# Side-chain changes at a nanobody–peroxiredoxin interface

The target is the thioredoxin-dependent peroxiredoxin of *Glaciibacter flavus*.

Target sequence: MREPPLRQRSPRVPWRTECPPEPFGSATHWHPSPSETIDDAETTIAEVAAGRPAVLVFYLGAWCPYCNLTLNHYNETLAPALAERDVALIAISPQHADGSRAAVANGDLGSTVLSDPDNRLATALGIVTAPSHEAQQAHAALRFAVKDSNADDTPAIPFPTVLVIERDQTIRFADVHVDYTTRTETAEILAAVDAL

Starting nanobody sequence: EVQLVESGGGLVQTGDSLRLSCAASGSISGFQPMAWFRQAPGKQRELVARVNSKGKTYYADFAKVRFTISRDTAKQTVYLQMSSLRPEDTAVYYCAVPLRTSLYWGQGTQVTVSS

Computed backbone of the complex, before any changes:
Amino acid sequence: MREPPLRQRSPRVPWRTECPPEPFGSATHWHPSPSETIDDAETTIAEVAAGRPAVLVFYLGAWCPYCNLTLNHYNETLAPALAERDVALIAISPQHADGSRAAVANGDLGSTVLSDPDNRLATALGIVTAPSHEAQQAHAALRFAVKDSNADDTPAIPFPTVLVIERDQTIRFADVHVDYTTRTETAEILAAVDAL
Amino acid sequence: EVQLVESGGGLVQTGDSLRLSCAASGSISGFQPMAWFRQAPGKQRELVARVNSKGKTYYADFAKVRFTISRDTAKQTVYLQMSSLRPEDTAVYYCAVPLRTSLYWGQGTQVTVSS
Repeated sequence: MREPPLRQRSPRVPWRTECPPEPFGSATHWHPSPSETIDDAETTIAEVAAGRPAVLVFYLGAWCPYCNLTLNHYNETLAPALAERDVALIAISPQHADGSRAAVANGDLGSTVLSDPDNRLATALGIVTAPSHEAQQAHAALRFAVKDSNADDTPAIPFPTVLVIERDQTIRFADVHVDYTTRTETAEILAAVDAL
Repeated sequence: EVQLVESGGGLVQTGDSLRLSCAASGSISGFQPMAWFRQAPGKQRELVARVNSKGKTYYADFAKVRFTISRDTAKQTVYLQMSSLRPEDTAVYYCAVPLRTSLYWGQGTQVTVSS
């Protein structure tokens, strides 16, 4: 049982409540489009994984405080455990490549950070959403617009999502969060990885 | 910033052996894997082999019998020993390391296997 999200109680910023489409049920494998590194080099999830299974973490962007807390938690707890299991950890957002996200020294065990321009990966997975009109107005009052951080200049963002994929890109676990203040627990992710 | 420098490529004949090396400059965490990819003319880059920090290896099917990957963690160097080379092994061979900021690639070293 999850506690109610704090955002829904304090601010009037509703997320989409529609159930995500059947996550990957008809396709046990998925052909992801190219992504970009934070220095704008084109790559693919398969190249970054380098023959490993992978945990993919879709997040809204570096501007999102809850996403930053989640990624920091995963880098501290999940990344070492995945390294021991020879599994890649990859974080993906629609955000422009930005040097501010590369605060970690080279060789860190943290996630590899990729840009999903135009939300191509997120669209193929059916996990695209946008902030509500009210949320966009609140962001503007704080002199922020999601579209300004995104590579495609739109407010489109993914639902926070964790996928566990096999080496051949087959999806074995998917957990989609309509409430961006919640996250998939490390233990649940590791259980899915261990079931591969 | 990490840079990867490959060496050891060249022109050889069918049946020959070659040993490729890739040295990393800059700090790489002891947990990051190092990998070899190759790209033949007109083809997509493909994984050849990977070795993690504990020495566990993975090989593409075409490489399992004839190629051996190894690493020297103290020198931050990965090796690819290639034996019984065939003309279809002709490609540019790239060293790669996935880091937080990027998937880092070396410049590549050409391996050409004549009949």

All structures and binding outcomes described here are computed predictions, not measurements.

## CDR3 and CDR1 in the starting pose

In the presence of P98N, predicted binding to the target is diminished. In the starting design, CDR3 residue P98 only grazes target V48, R52 and T112. The candidate cannot be placed reliably on the target, so its contacts offer no explanation, and the starting design remains the parent sequence.

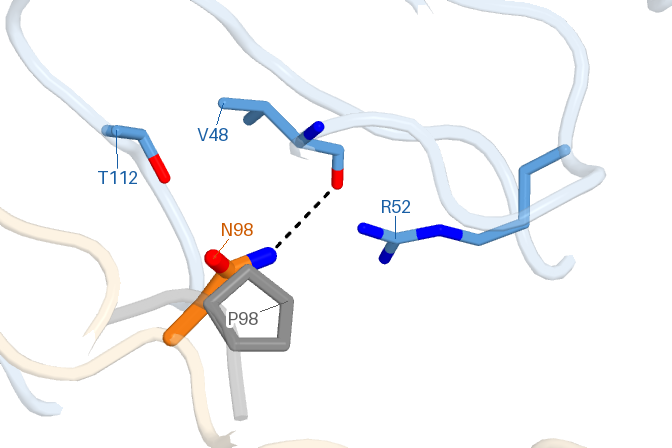
P98N beside target V48, R52 and T112, with the old side chain in gray, the new one in orange and target residues in blue. These views use one predicted model apiece and draw its polar contacts as dashes; some don't hold up in repeat predictions, and the text doesn't count them.

Taken on its own, S102I is predicted to disfavor binding strongly. The small CDR3 serine rests against target T37, whereas the isoleucine candidate has no dependable pose. A larger, nonpolar side chain may suit this spot poorly, and the change is dropped.

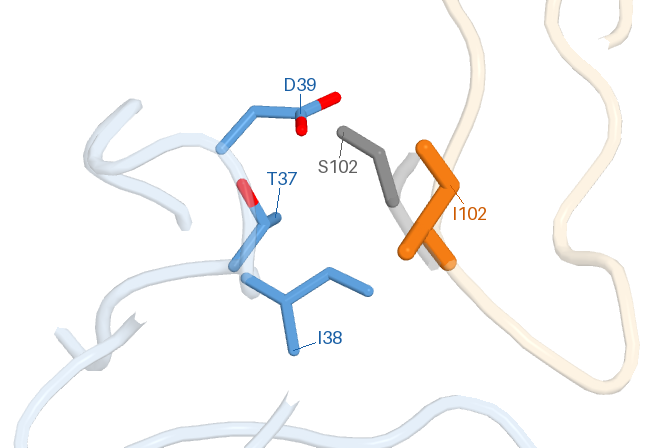
S102I with target T37, I38 and D39.

Carrying S29A, the binder forms a weaker modeled interaction than the parent sequence does. CDR1 residue S29, which is retained, lies against target D108. Its hydroxyl may suit that acidic neighbor, but the candidate's placement is too uncertain to confirm this.

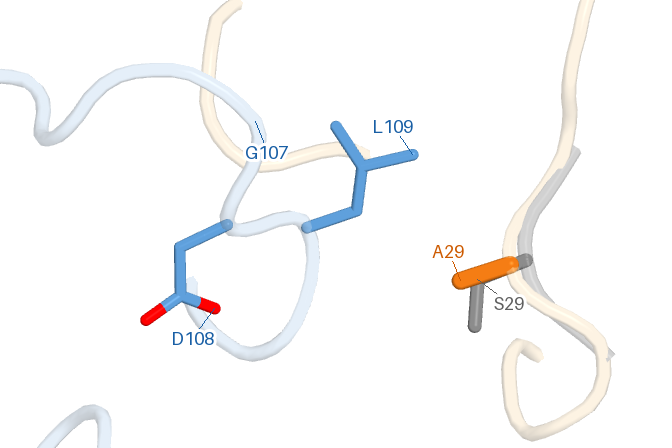
S29A with target G107, D108 and L109.

For S102Y, the model expects binding to fall sharply. An aromatic ring replaces the serine beside target T37, and no credible pose results. Tyrosine keeps a hydroxyl, so bulk is the likelier liability, as with isoleucine. Serine stays.

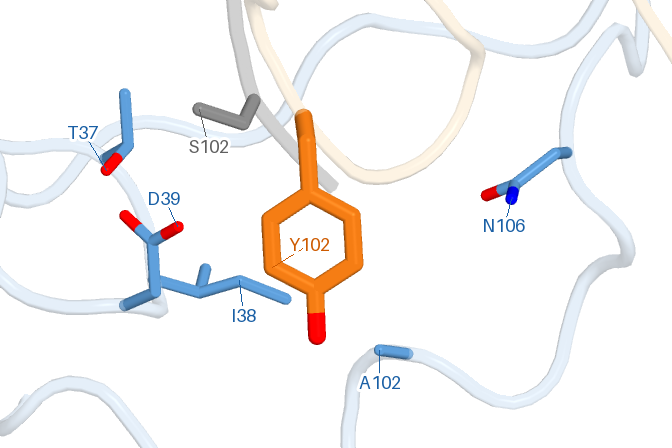
S102Y overlaid on the parent's pose, with target T37, I38, D39, A102 and N106.

If Q32I is engineered into this binder, the target is expected to find it a much looser partner. CDR1 residue Q32 has no persistent target contact here, and the candidate's pose is unresolved, leaving the loss unexplained. The change is discarded.

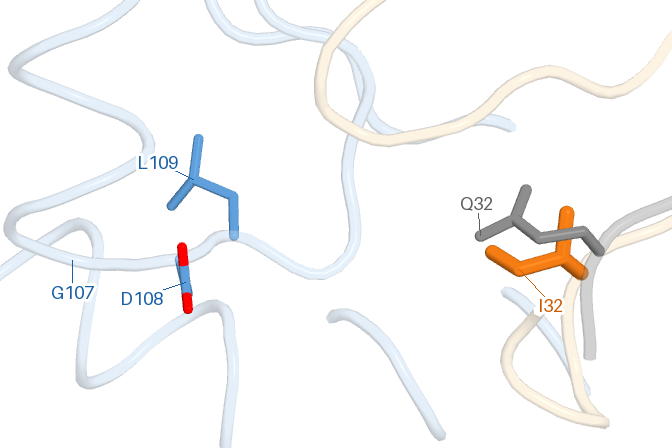
Q32I with target G107, D108 and L109.

## CDR1 position 33 and CDR2 position 58

In the presence of P33Y, predicted binding is enhanced, and this candidate becomes the parent sequence. The proline touches only target R52. Tyrosine keeps that contact, adds target A50 and hydrogen-bonds to the backbone of target V48. Its ring plausibly supplies packing surface while carrying a hydroxyl within reach of the main chain.

The pose also shifts. The backbone hydrogen bond with target V113 passes from binder R100 to T101, which also nestles against that valine, and binder R45 gains packing with target E47. Binder F31 leaves target A83, and binder L99 loses its backbone hydrogen bond to target T112. The benefit may therefore reflect the whole rearrangement.

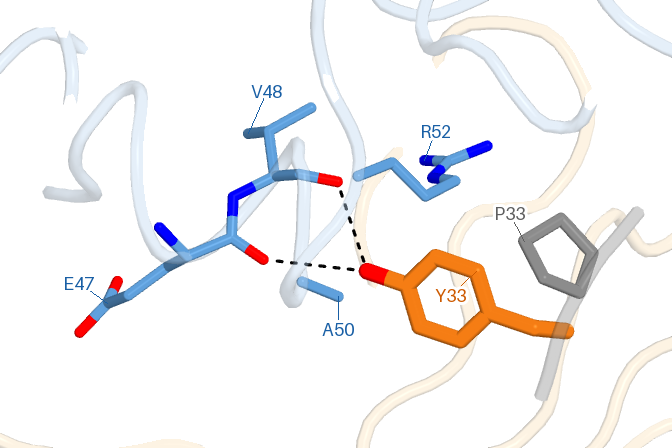
P33Y with target E47, V48, A50 and R52.

Taken on its own, Y58R is predicted to disfavor binding. Neither tyrosine nor arginine holds a stable target contact from this CDR2 position, so direct contacts do not account for the result. Y58 is kept.

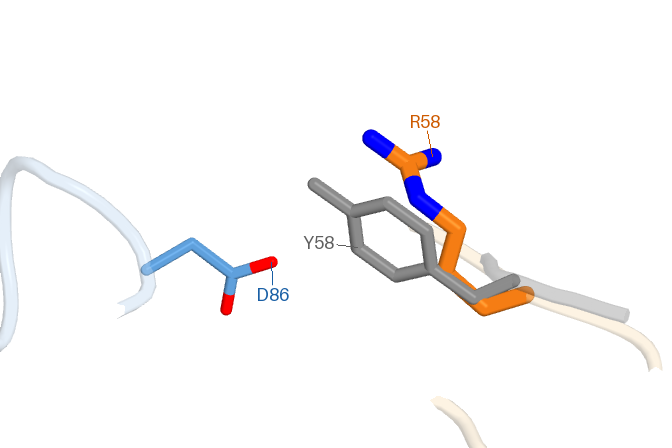
Y58R with target D86.

## Residues facing target V48 and V113

Carrying L103R, the binder forms a far weaker modeled interaction than the parent sequence does. CDR3 residue L103 makes a hydrophobic contact with target V48, which a long, charged side chain would probably reproduce poorly. The candidate finds no reliable pose and is set aside.

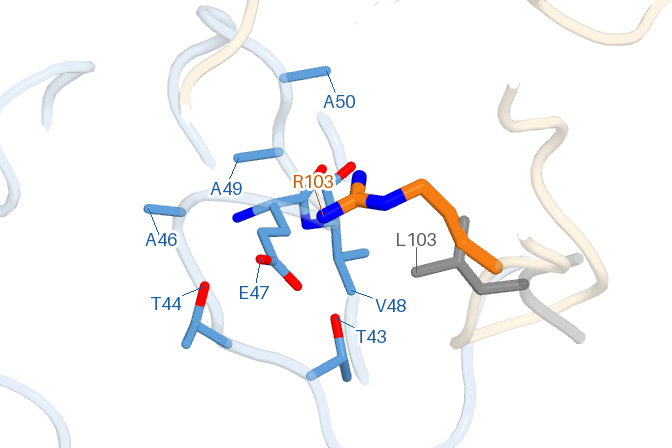
L103R overlaid on the parent's pose, with target residues including T43, E47, V48 and A50.

For L103V, the model expects binding to fall steeply, again without a trustworthy pose. Valine is nonpolar but shorter than leucine and branched closer to the backbone. The contact with target V48 thus seems to need the reach or shape of leucine, which is retained.

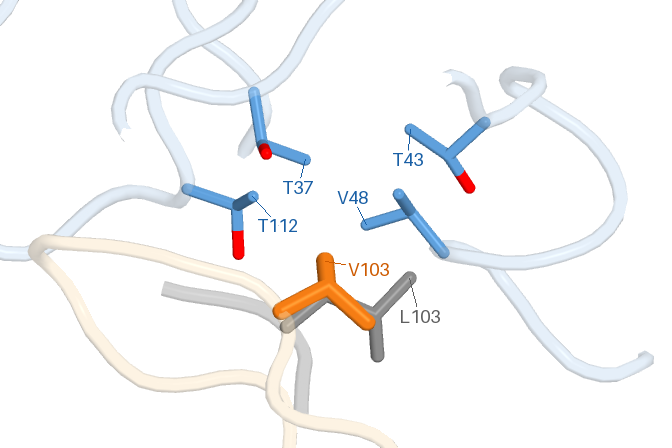
L103V with target T37, T43, V48 and T112.

If T101I is engineered into the binder, the target is expected to find it a looser partner. CDR3 residue T101 touches target V104 and V113 and shares a backbone hydrogen bond with the latter. Isoleucine contacts target I38, V104 and L109 but gives up V113. Elsewhere, binder Y58 meets target R167, while binder Y33 loses its hydrogen bond to target V48. The new hydrophobic packing apparently fails to repay the lost bonds, and threonine stays.

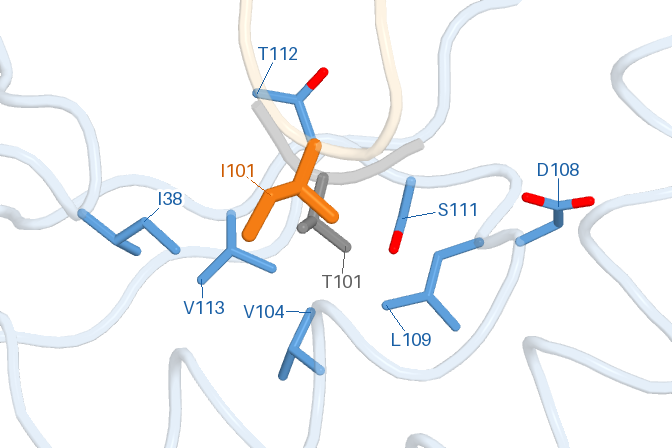
T101I with target residues including I38, V104, L109 and V113.

In the presence of Y33D, predicted binding is diminished. Aspartate merely brushes target R52, losing the tyrosine's packing with target A50 and its bond to the V48 backbone. Binder T101 also releases target V113, and packing against target E47 is lost by binder R45 but gained by L103. A charge complementary to target R52 seems a poor substitute for the ring's reach, so Y33 is kept.

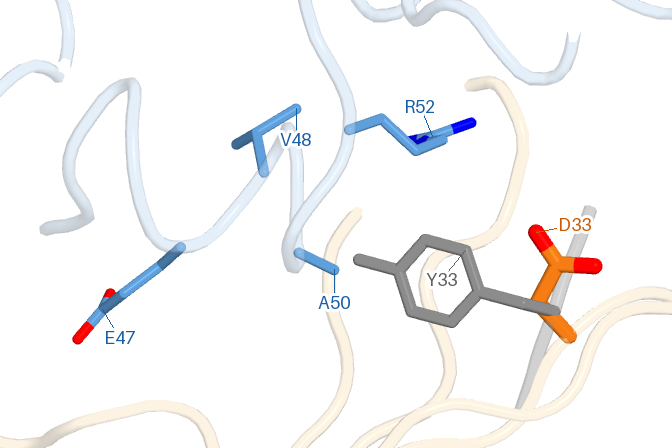
Y33D with target E47, V48, A50 and R52.

## CDR3 along target T112 and V113

Taken on its own, P98N is predicted to favor binding in the parent sequence that carries Y33. Here P98 has no lasting target contact, whereas the asparagine's polar amide allows a hydrogen bond to target T112. Further along CDR3, R100 gains a salt bridge with target D108, T101 meets target L109, and L103 meets target E47.

The same change is unfavorable in the starting design, which suggests that the pose adopted with Y33 puts position 98 where an amide is useful. P33Y/P98N becomes the parent sequence.

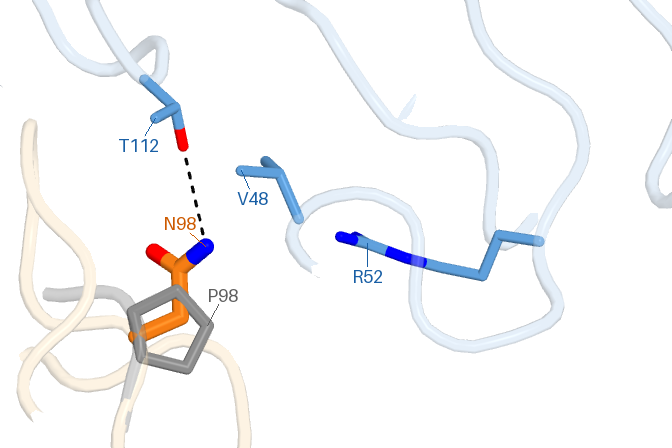
P98N with target V48, R52 and T112.

Carrying T101V, the binder forms a modeled interaction that roughly matches that of the parent sequence, which is retained. Both residues touch target V104 and L109 and keep the backbone bond with target V113. Valine is close to threonine in shape, so size may matter more than the hydroxyl, although the larger isoleucine is assessed in a different parent.

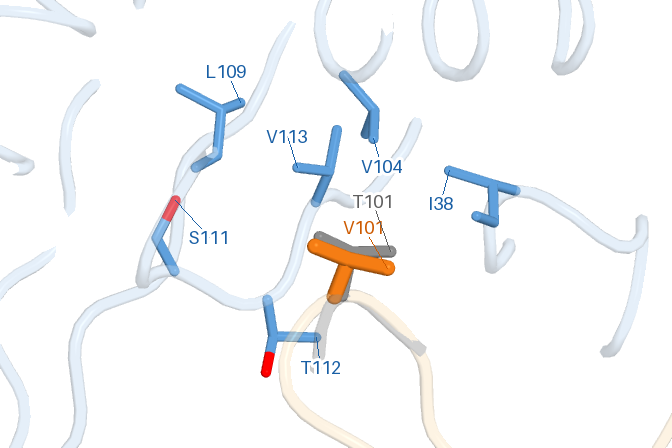
T101V with target residues including V104, L109 and V113.

## CDR2 and the contacts near target D39 and G110

For K56E, the model expects binding to hold. Neither residue engages the target steadily from this CDR2 position, which may be why charge reversal is tolerated. Binder S102 gains a hydrogen bond to target D39 without evident benefit, and the change is not carried forward.

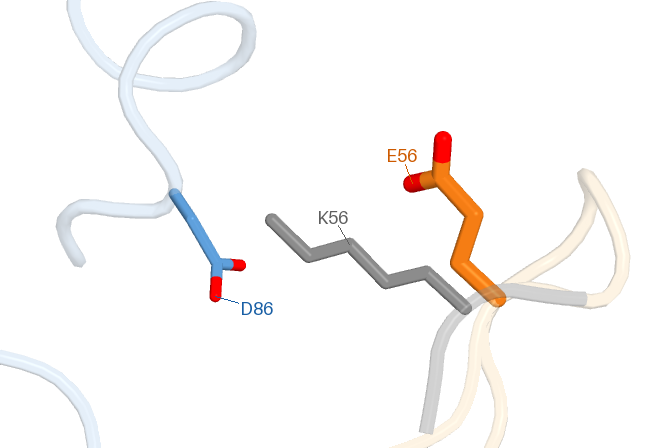
K56E with target D86.

If S102F is engineered into the binder, the target is expected to find it a looser partner. S102 now sits against target I38, and phenylalanine extends that contact to target V104. However, binder R100 loses its salt bridge with target D108, binder L103 leaves target E47, and binder Y104 loses a hydrogen bond to target D39. Bulk here appears to unsettle the surrounding loop, and serine stays.

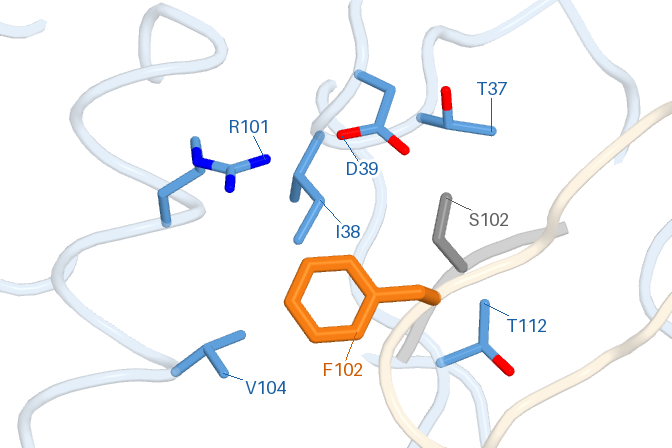
S102F with target residues including I38, D39 and V104.

In the presence of Q32S, predicted binding is essentially unaffected. In this parent, Q32 hydrogen-bonds to the backbone of target G110. The shorter serine loses that contact, while binder S102 gains a bond to target D39. The glutamine's bond is presumably dispensable or offset, and the parent sequence stands.

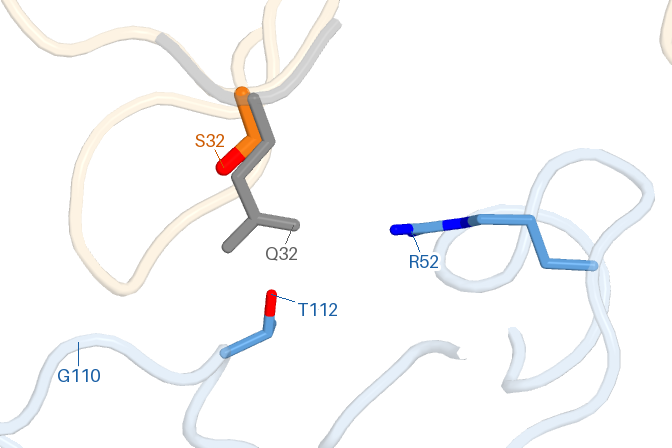
Q32S with target R52, G110 and T112.

Taken on its own, S102D is predicted to be about binding-neutral. Aspartate preserves the contact with target I38, but both it and binder E1 lie near the like charge of target D39. Binder Y104 loses its bond to that residue, and binder L103 leaves target E47. These contacts do not explain the tolerance, though a small polar side chain may simply fit more easily than a bulky one. The change is not adopted.

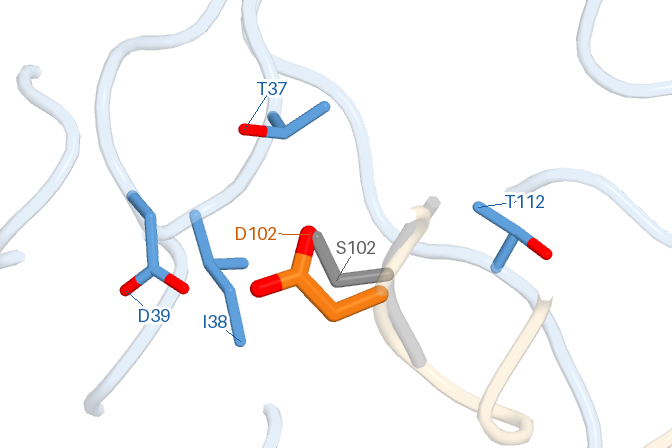
S102D with target T37, I38, D39 and T112.

## The interface as a whole

The best design carries P33Y/P98N. Its predicted binding is far better than that of the starting nanobody, and its interface is modeled with moderate confidence.

Final sequence: EVQLVESGGGLVQTGDSLRLSCAASGSISGFQYMAWFRQAPGKQRELVARVNSKGKTYYADFAKVRFTISRDTAKQTVYLQMSSLRPEDTAVYYCAVNLRTSLYWGQGTQVTVSS

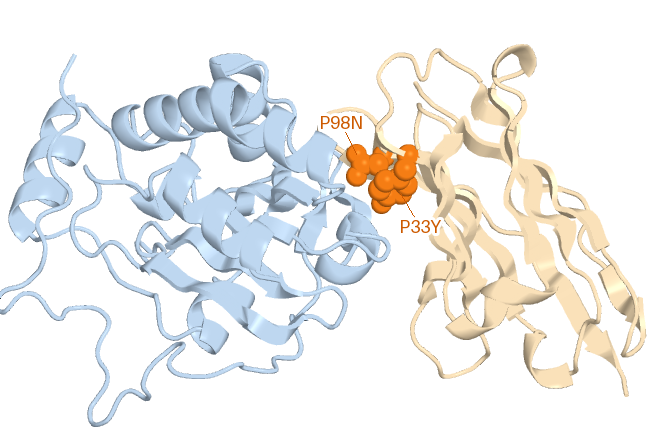
The final complex, with the target in pale blue, the binder in pale orange and the side chains introduced by P33Y/P98N as orange spheres.

The predictions favor a binder that engages both the target's E47–R52 segment and its T112–V113 strand. At the first, they favor tyrosine at binder position 33, which lies against target A50 and R52 and hydrogen-bonds to the E47 and V48 backbone, and leucine at position 103, against target E47 and V48. Binder F37, R45 and W105 also surround target E47, and binder R50 forms a salt bridge with target D86, although no candidate tests these residues.

At the strand, they favor asparagine at binder position 98, provided Y33 is present, and a compact threonine or valine at 101 that preserves the backbone bond with target V113. Position 102 does best with a small polar residue.

The changes to avoid, each in the parent where it is modeled, are bulky residues at 102, isoleucine at 32 or 101, arginine or valine at 103, aspartate at 33, alanine at 29 and arginine at 58. Added hydrophobic contact is not favored where it costs existing hydrogen bonds or salt bridges.